# Antibody substitutions against a molybdopterin synthase subunit

The target is the molybdopterin synthase sulfur carrier subunit from Candidatus Lokiarchaeota.

Target sequence: MLKDFNVINIKTSFLSLLADIVGKEEISLSFDSPLTIREILVLLSSMIGRNFEENIFSSMGTLNKYIILGINGKDIRRFDGLDSIIKDGDEISFLPAIAGG

Starting Fv, numbered sequentially along each chain: VH: QVQLVQSGAEVKKPGASVKVSCKAFGYTSPASGIHWVRQAPGQGLEWVGWIWMKVNYANYAQKFQGRVTMTRDTSISTAYMELSRLRSDDTAVYYCARPEIGRYRLDIWGQGTMVTVSS VL: DIQMTQSPSSVSASVGDRVTIACRASESIYPFLNWYQQRPGKAPQLLIYAASNLASGVPSRFSGSGSGTDFTLTINSLQPEDFATYYCQQLSYSSSTFGGGTKLEIK

Structure prediction before any mutation:
């Protein structure tokens, strides 16, 4: 089916406090065009609400410094950060930072 | 530069529907969406909702749930707002506005579309 | 939805005056608070975003402050072009609410 070969399916997973805010440990997302991590964060904020949004984004709209984002187990800073493009089958993980500072 | 141009004024009868368009010109981020804000004559601003241009996802103000539908056609950079079951208190200027992703603000506004609902 | 209460609904002032407009949210929203200016017959224009940041091209006589539920817009040394209506807005990716507006009139 032509409509199915354009579908991108990903999994987002949340650890610790973030799972409590989200109300579950993972959310599966499907969309028909490539999205960046930044765009995924916007979509999740729209779906989950302000409590999630305020924990993820700083007052300046940048990623909260206490959050680590990974793609398939690797920190997004090893790629293009928030501009990293998500592919079909990717897993995005949300982790609280371990060390202060 | 970026500009939002809306469809022309509409006159409708109670019970009808109206569909307003908002076309983006110039440079536009793929992550941009379109917000809809209305203003009845002599009254304040009222947020109706927003639709994400890239993803078919919209959020509506609670007041409009069940009566508003927002859609988009990305091939022509156009967003639409349709309000159904119109009544006289839906008479307002309807604005579209662009949010800047990663920044919590509406920096570009359309010229507004007057929708008049009268019997 | 969050309720936004804006006060006063109108204020009379003279050129050169200092004016302060208040906005209160029904729950904590800092820093997701914007201020807009609207002249009659025109679309709103962004003045302040994220509570305290001036938008591009906005004169420094405008300032925003506040946290939690209580926010203010201050205009120092009013100019003739500042007589307009001002709106606060809570804006998030899930929802938005505007305050009721404050009309600033010449005394």
């Amino acid at each position: 089916m032509l409509k199915d070969f354009n579908v991108i399916n990903i999994k987002t997973s949340f650890l610790s406090l973030l799972a409590d805010i989200v109300g579950k440990e993972e959310i599966s997302l499907s969309f028909d065009s490539p999205l960046t991590i930044r765009e995924i964060l916007v979509l999740l904020s729209s779906m989950i609400g302000r409590n999630f949004e305020e924990n993820i984004f700083s007052s300046m709209g940048t990623l909260n410094k206490y959050i680590i984002l990974g793609i398939n187990g690797k920190d997004i800073r090893r790629f293009d950060g928030l501009d990293s493009i998500i592919k079909d089958g990717d897993e995005i993980s949300f982790l609280p930072a371990i060390a202060g500072g | 530069q970026v500009q939002l141009v809306q469809s022309g004024a509409e006159v409708k009868k109670p019970g009808a529907s109206v569909k307003v368009s908002c076309k983006a010109f110039g440079y536009t981020s793929p992550a941009s969406g379109i917000h809809w804000v209305r203003q009845a004559p002599g009254q304040g601003l009222e947020w109706v909702g927003w639709i994400w241009m890239k993803v078919n996802y919209a959020n509506y103000a609670q007041k409009f749930q069940g009566r508003v539908t927002m859609t988009r056609d990305t091939s022509i950079s156009t967003a639409y707002m349709e309000l159904s079951r119109l009544r006289s208190d839906d008479t307002a200027v309807y604005y579209c506005a662009r949010p800047e992703i990663g920044r919590y603000r509406l920096d570009i506004w359309g010229q507004g579309t007057m929708v008049t609902v009268s019997s | 939805d969050i309720q936004m209460t804006q006060s006063p609904s109108s204020v009379s002032a003279s050129v050169g005056d200092r004016v302060t407009i208040a906005c209160r949210a029904s729950e904590s929203i800092y820093p997701f608070l914007n201020w807009y200016q609207q002249r009659p017959g025109k679309a709103p224009q962004l003045l302040i975003y994220a509570a305290s940041n001036l938008a591009s091209g906005v004169p420094s006589r405008f300032s925003g402050s506040g946290s939690g539920t209580d926010f203010t817009l201050t205009i120092n040394s009013l100019q003739p072009e500042d007589f307009a209506t001002y709106y606060c807005q809570q804006l998030s990716y899930s929802s938005s609410t505007f305050g009721g507006g404050t009309k600033l009139e010449i005394k």

All structures and binding outcomes here are computed rather than measured.

## CDR-L1 and the VH loops

Q: Would VL Y30->R bind more weakly than the starting design, or more strongly?

A: Probably neither; the predictions are roughly equal. The tyrosine has no stable contact, while arginine lies against target E54 and hydrogen-bonds to its backbone. The added contact brings no clear benefit, so the start remains the incumbent, our best design so far.

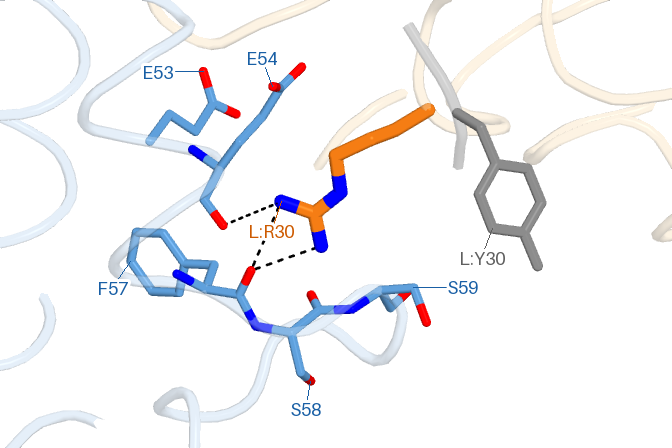
VL Y30->R near target E53, E54 and F57 to S59, with the old side chain gray, the new one orange and target residues blue. Throughout, dashed lines are the polar contacts of just the one model drawn; the text counts only contacts that most of the models share.

Q: Does the mutant VH A31->S / VH W52->F / VL Y30->R lose affinity?

A: No, it gains predicted affinity and becomes the incumbent. VH S31 gives up alanine's contact with target E39. VH F52 touches only target L43, where tryptophan also reaches E39 and V42, and VL R30 again engages target E54. Since the arginine alone is neutral, the VH substitutions probably contribute, though their reduced contacts do not explain how.

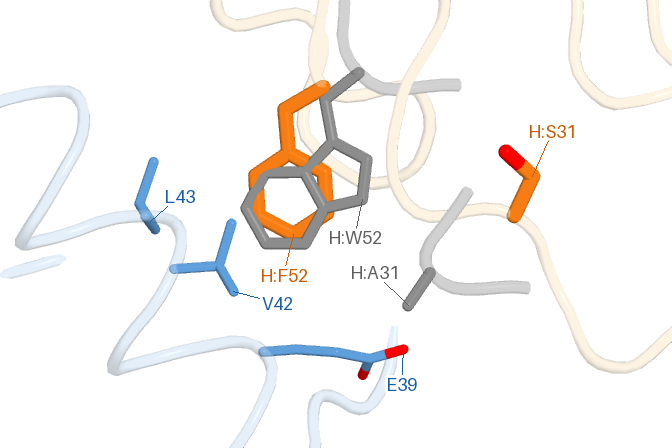
VH W52->F / VH A31->S beside target E39, V42 and L43.

Q: What's the binding verdict on VH F52->V?

A: Unfavorable: much weaker predicted binding. Phenylalanine rests against target L43, whereas the valine mutant cannot be placed reliably. Both tryptophan and phenylalanine reach this hydrophobic spot, which suggests that valine is too short.

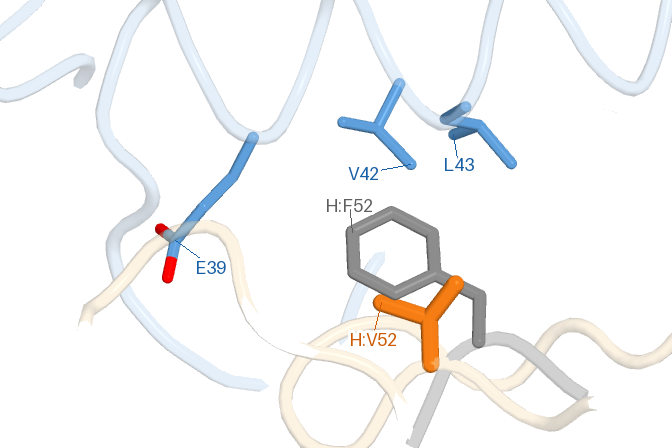
VH F52->V beside target E39, V42 and L43.

Q: Should VL I29->W be considered a gain-of-binding mutant?

A: No, the modelled effect is neutral. Isoleucine only grazes target R50, while tryptophan spreads over R50, E53 and E54. However, the backbone of VL S28 loses its hydrogen bond to target R50, which may cancel the benefit.

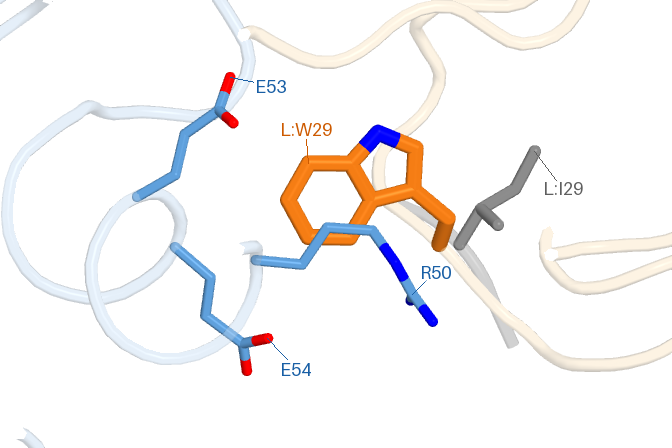
VL I29->W near target R50, E53 and E54.

Q: Does VL P31->D damage binding?

A: It doesn't; predicted binding improves, and the substitution is carried forward. Proline merely leans on target S59, whereas aspartate hydrogen-bonds to it, and a short carboxylate is a natural partner for serine. Additional packing by VH Y104 on target F57 and S59, and by VL F32 on target E54, may also help.

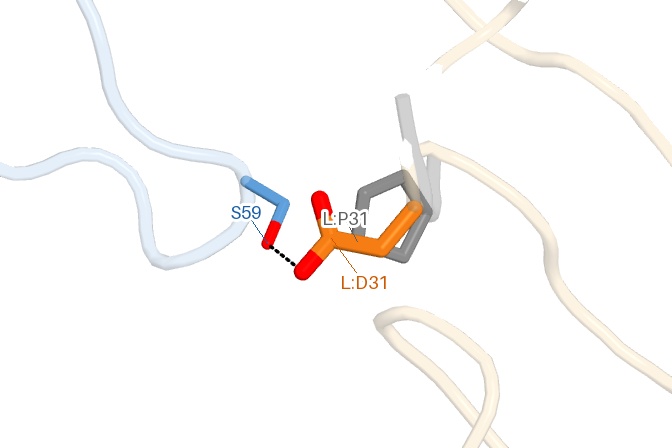
VL P31->D beside target S59.

Q: Would VH K54->R / VL E27->T / VL D31->E bind more weakly than the incumbent, or more strongly?

A: More weakly, the prediction says. VH R54 keeps lysine's salt bridge to target E39 and adds a hydrogen bond to the target P34 backbone. Neither residue at VL 27 holds a contact here. VL E31 loses the bond to target S59, so its extra length is a plausible cause, though it is not tested alone.

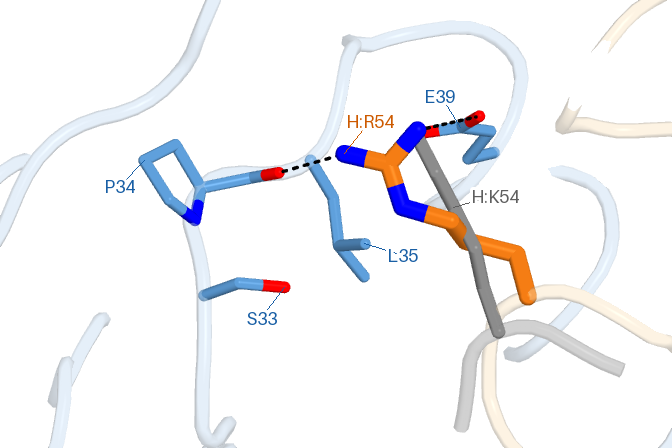
VH K54->R near target S33, P34, L35 and E39.

Q: Does VH Y104->P / VL D31->S / VL F32->Y lose affinity?

A: No, computed affinity is preserved, and the incumbent stays. VH P104 drops tyrosine's hydrogen bond to target E53 and its surrounding packing. VL S31 hardly reaches target S59, and the ring at VL 32 shifts from target E54, S58 and S59 to E53 and E54. The contacts do not explain why these losses cost so little.

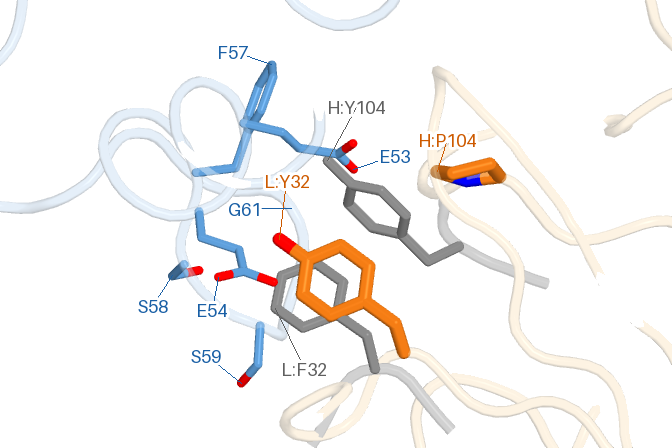
VL F32->Y / VH Y104->P near target E53, E54, F57 to S59 and G61.

Q: What's the verdict on VL D31->M?

A: Unfavorable: binding is predicted to be far weaker. Methionine only brushes target S59, where aspartate makes a hydrogen bond. A long nonpolar chain seems poorly suited to this polar spot.

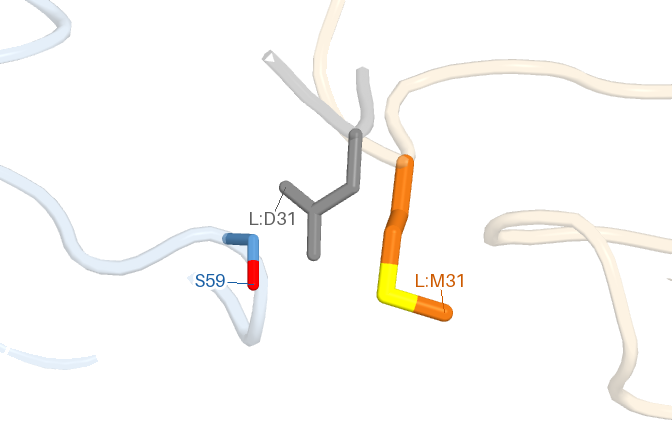
VL D31->M beside target S59.

Q: Should VL F32->Y alone count as a gain of binding?

A: No, it suffers a large predicted loss. Tyrosine keeps phenylalanine's contacts with target E54 and S59, loses S58 and hydrogen-bonds to the F57 backbone. The same substitution is tolerated alongside VH P104 and VL S31, so the hydroxyl may fit only when nearby side chains are smaller.

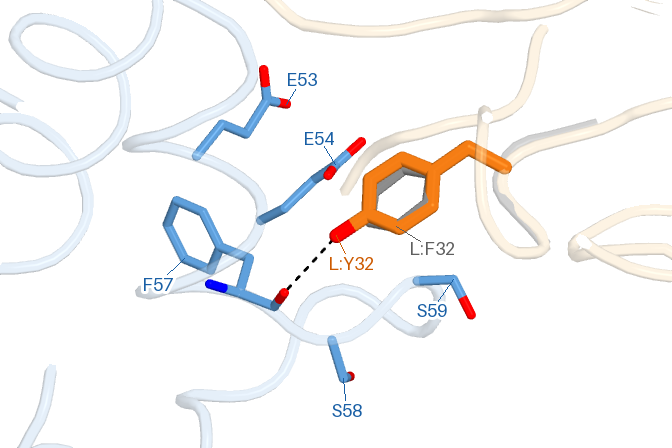
VL F32->Y near target E53, E54 and F57 to S59.

## CDR-H2 and the CDR3 loops

Q: Does VH W50->F / VH K54->L / VH V55->I damage binding?

A: It does; modelled binding suffers badly. In the incumbent, VH W50 touches target V42, VH K54 pairs with target E39, and VH V55 meets target L35 and L43. The mutant has no dependable placement. Leucine cannot form the salt bridge, but any of the three could be responsible.

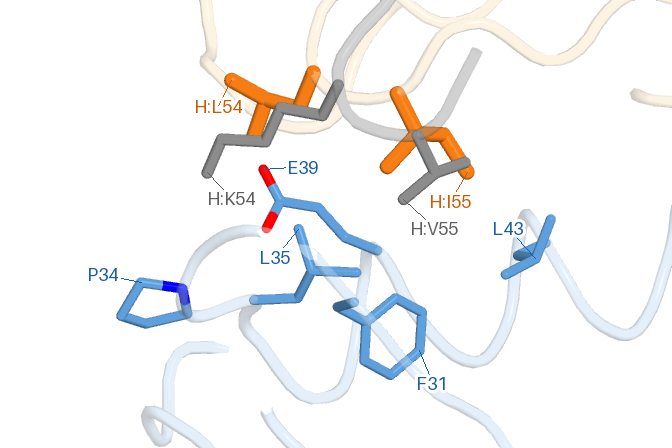
VH K54->L / VH V55->I near target F31, P34, L35, E39 and L43.

Q: Would VH I101->Y / VL D31->T / VL Q90->D weaken binding or strengthen it?

A: It is expected to weaken it greatly. VH I101 and VL Q90 only skim target R38 and R50, respectively, while VL D31 bonds to target S59. Removing that aspartate may matter, but the mutant's arrangement is too uncertain to assign a cause.

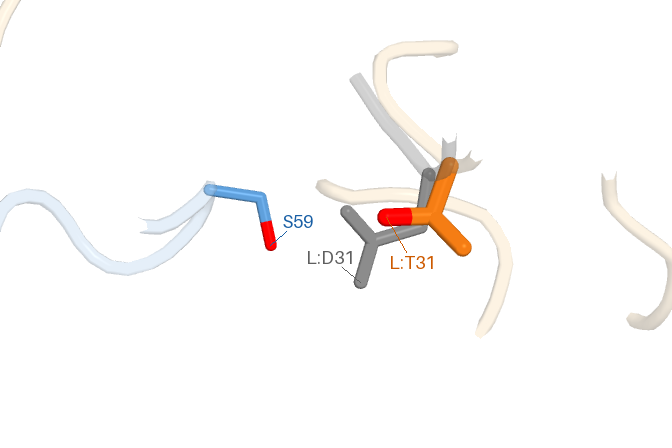
VL D31->T near target S59, with the mutant overlaid on the incumbent's pose.

Q: Does VH W50->Q lose affinity?

A: Yes, predicted affinity is lost. Glutamine trades tryptophan's packing against target V42 for a hydrogen bond to S46, and VH N59 loses its bond to the target S46 backbone. The new polar contact apparently cannot replace a broad ring against valine.

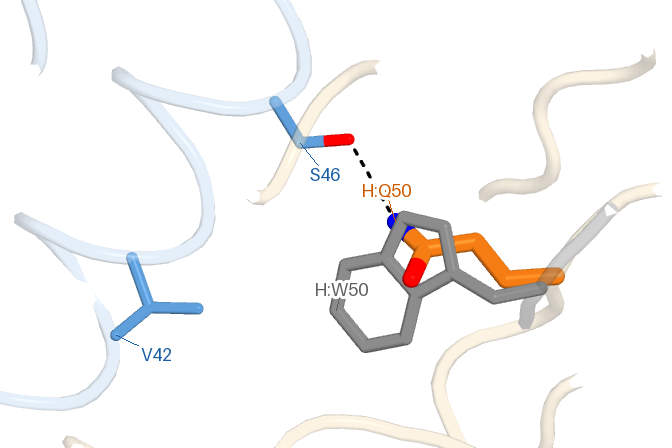
VH W50->Q beside target V42 and S46.

Q: What's the binding verdict on VH P99->A?

A: Favorable: stronger predicted binding, making this the incumbent. Neither residue holds a contact with the target, so the effect is probably indirect. Removing proline's backbone constraint may let CDR-H3 and its neighbors settle differently. VH W50 and VH Y57 both gain hydrogen bonds to target S46, although some packing elsewhere is lost.

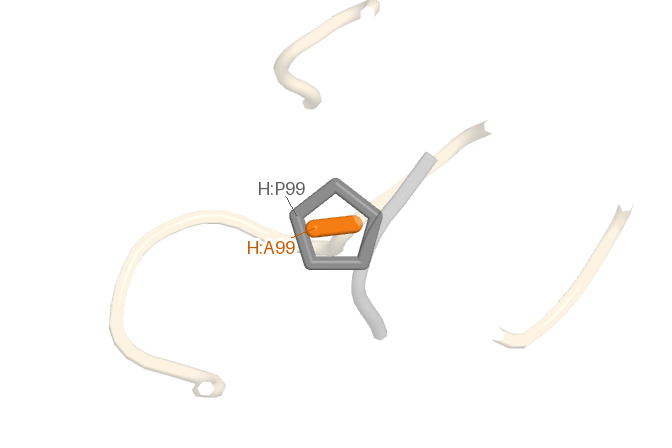
VH P99->A, with no target residue close enough to draw.

## CDR-L1, CDR-H3 and CDR-H1

Q: Should VL F32->S be considered a gain-of-binding mutant?

A: No, computed binding is about the same. Phenylalanine covers target E54, S58 and S59, while serine scarcely reaches S59. The ring appears dispensable here despite its contacts.

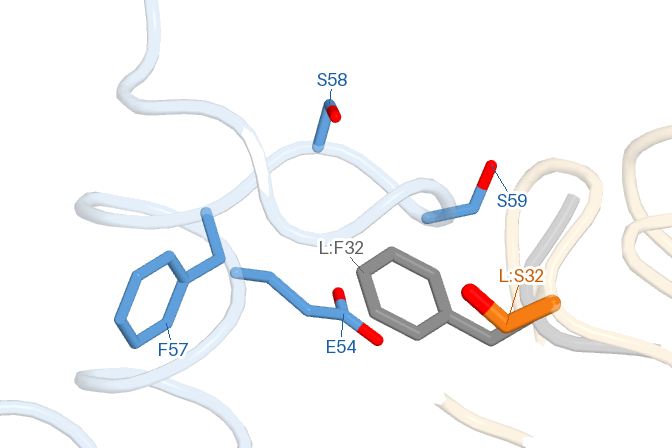
VL F32->S near target E54 and F57 to S59.

Q: Does VH A99->V / VH R105->Y / VL F32->R damage binding?

A: It doesn't; predicted binding is stable, and the incumbent stays. Neither VH position engages the target before or after. VL R32 replaces the ring's packing with hydrogen bonds to the backbone of target F57 and S58, possibly an even exchange.

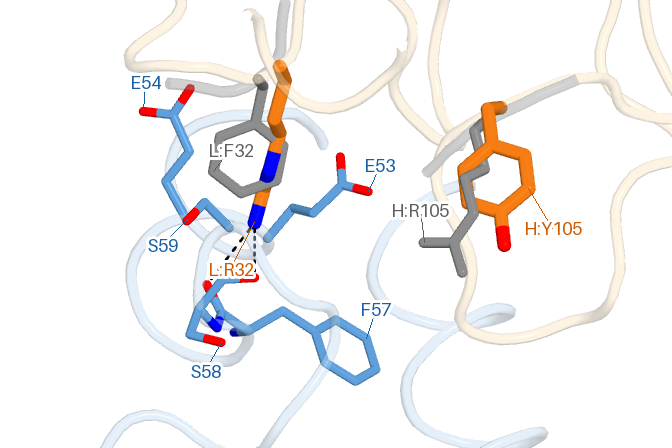
VL F32->R / VH R105->Y near target E53, E54 and F57 to S59.

Q: Would VH S32->Y bind more weakly or more strongly?

A: Probably neither; it is modelled as roughly equal. Neither serine nor tyrosine makes a lasting contact from this CDR-H1 position, so the added bulk seems to go unused.

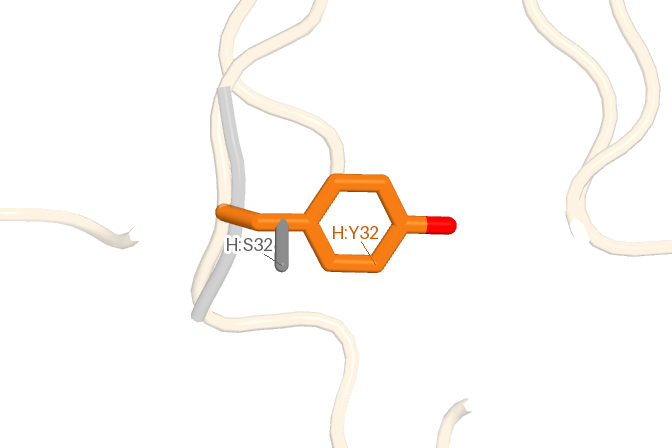
VH S32->Y, with no target residue close enough to draw.

## CDR-L3 and the VH loops

Q: Does VH N59->S / VH I101->E / VL S92->T lose affinity?

A: Yes, predicted affinity falls sharply. VH S59 loses asparagine's hydrogen bonds to target S46. VH E101 replaces isoleucine's packing on target E39 and V42 with contacts to R38 and E39, bringing two negative charges together. VL T92 leaves target R50 and bonds to E53. Repulsion and the lost bonds are both plausible causes, but neither is isolated.

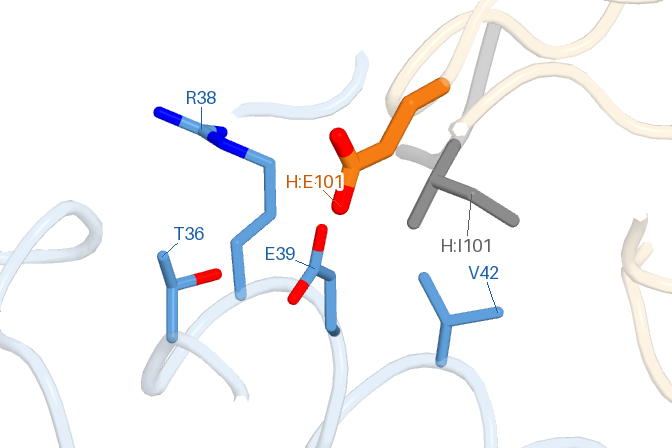
VH I101->E near target T36, R38, E39 and V42.

Q: What's the verdict on VL S92->R?

A: Unfavorable: far weaker computed binding. Serine sits against target R50, and the mutant yields no trustworthy complex. A bulky positive side chain would probably both crowd and repel that arginine.

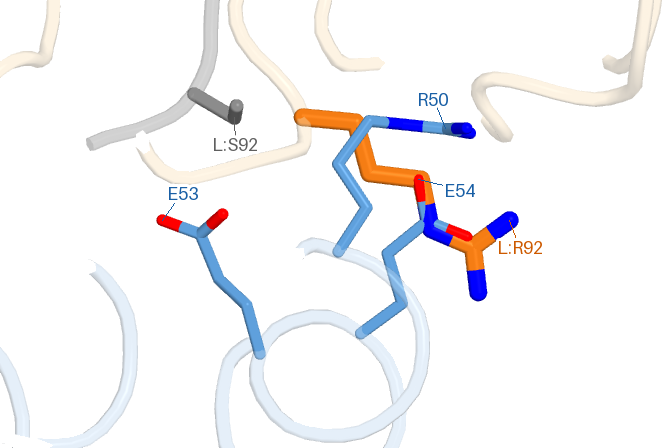
VL S92->R near target R50, E53 and E54, with the mutant overlaid on the incumbent's pose.

## The whole interface

The best design carries VH A31->S / VH W52->F / VH P99->A / VL Y30->R / VL P31->D. It is predicted to bind far better than the start, with a confidently modelled interface.

Final sequence: VH: QVQLVQSGAEVKKPGASVKVSCKAFGYTSPSSGIHWVRQAPGQGLEWVGWIFMKVNYANYAQKFQGRVTMTRDTSISTAYMELSRLRSDDTAVYYCARAEIGRYRLDIWGQGTMVTVSS VL: DIQMTQSPSSVSASVGDRVTIACRASESIRDFLNWYQQRPGKAPQLLIYAASNLASGVPSRFSGSGSGTDFTLTINSLQPEDFATYYCQQLSYSSSTFGGGTKLEIK

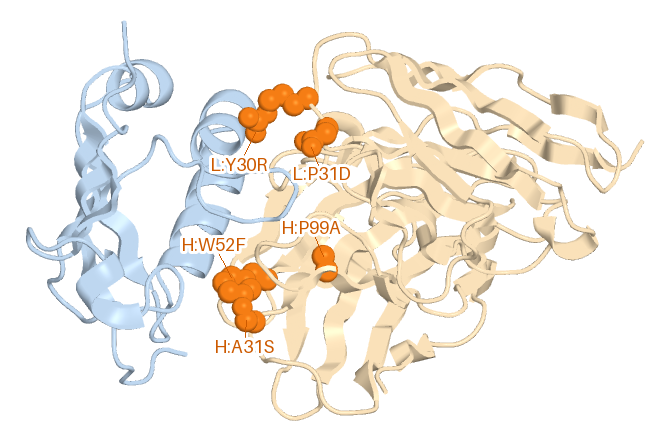
The final complex, with the target pale blue, the binder pale orange and side chains that differ from the start as orange spheres.

What does this target want? Around target L35, V42 and L43, the predictions favor aromatic side chains: tryptophan at VH 50 and phenylalanine at VH 52. Polar contacts border that patch, with VH K54 pairing with target E39, and VH Y57 and VH N59 bonding to target S46. VL Y93 also meets target V42 and S46, though these supporting positions are not tested singly.

The predictions also favor a short hydrogen-bond acceptor, aspartate, at VL 31 opposite target S59, a small neutral residue at VL 92 beside target R50, and alanine over proline at VH 99. Extra contacts from VL 29 or VL 30 alone add little.

They argue against valine at VH 52, glutamine at VH 50, methionine at VL 31 and tyrosine as a lone substitution at VL 32. They also suggest keeping positive charge at VL 92 away from target R50 and, less certainly, negative charge away from target E39.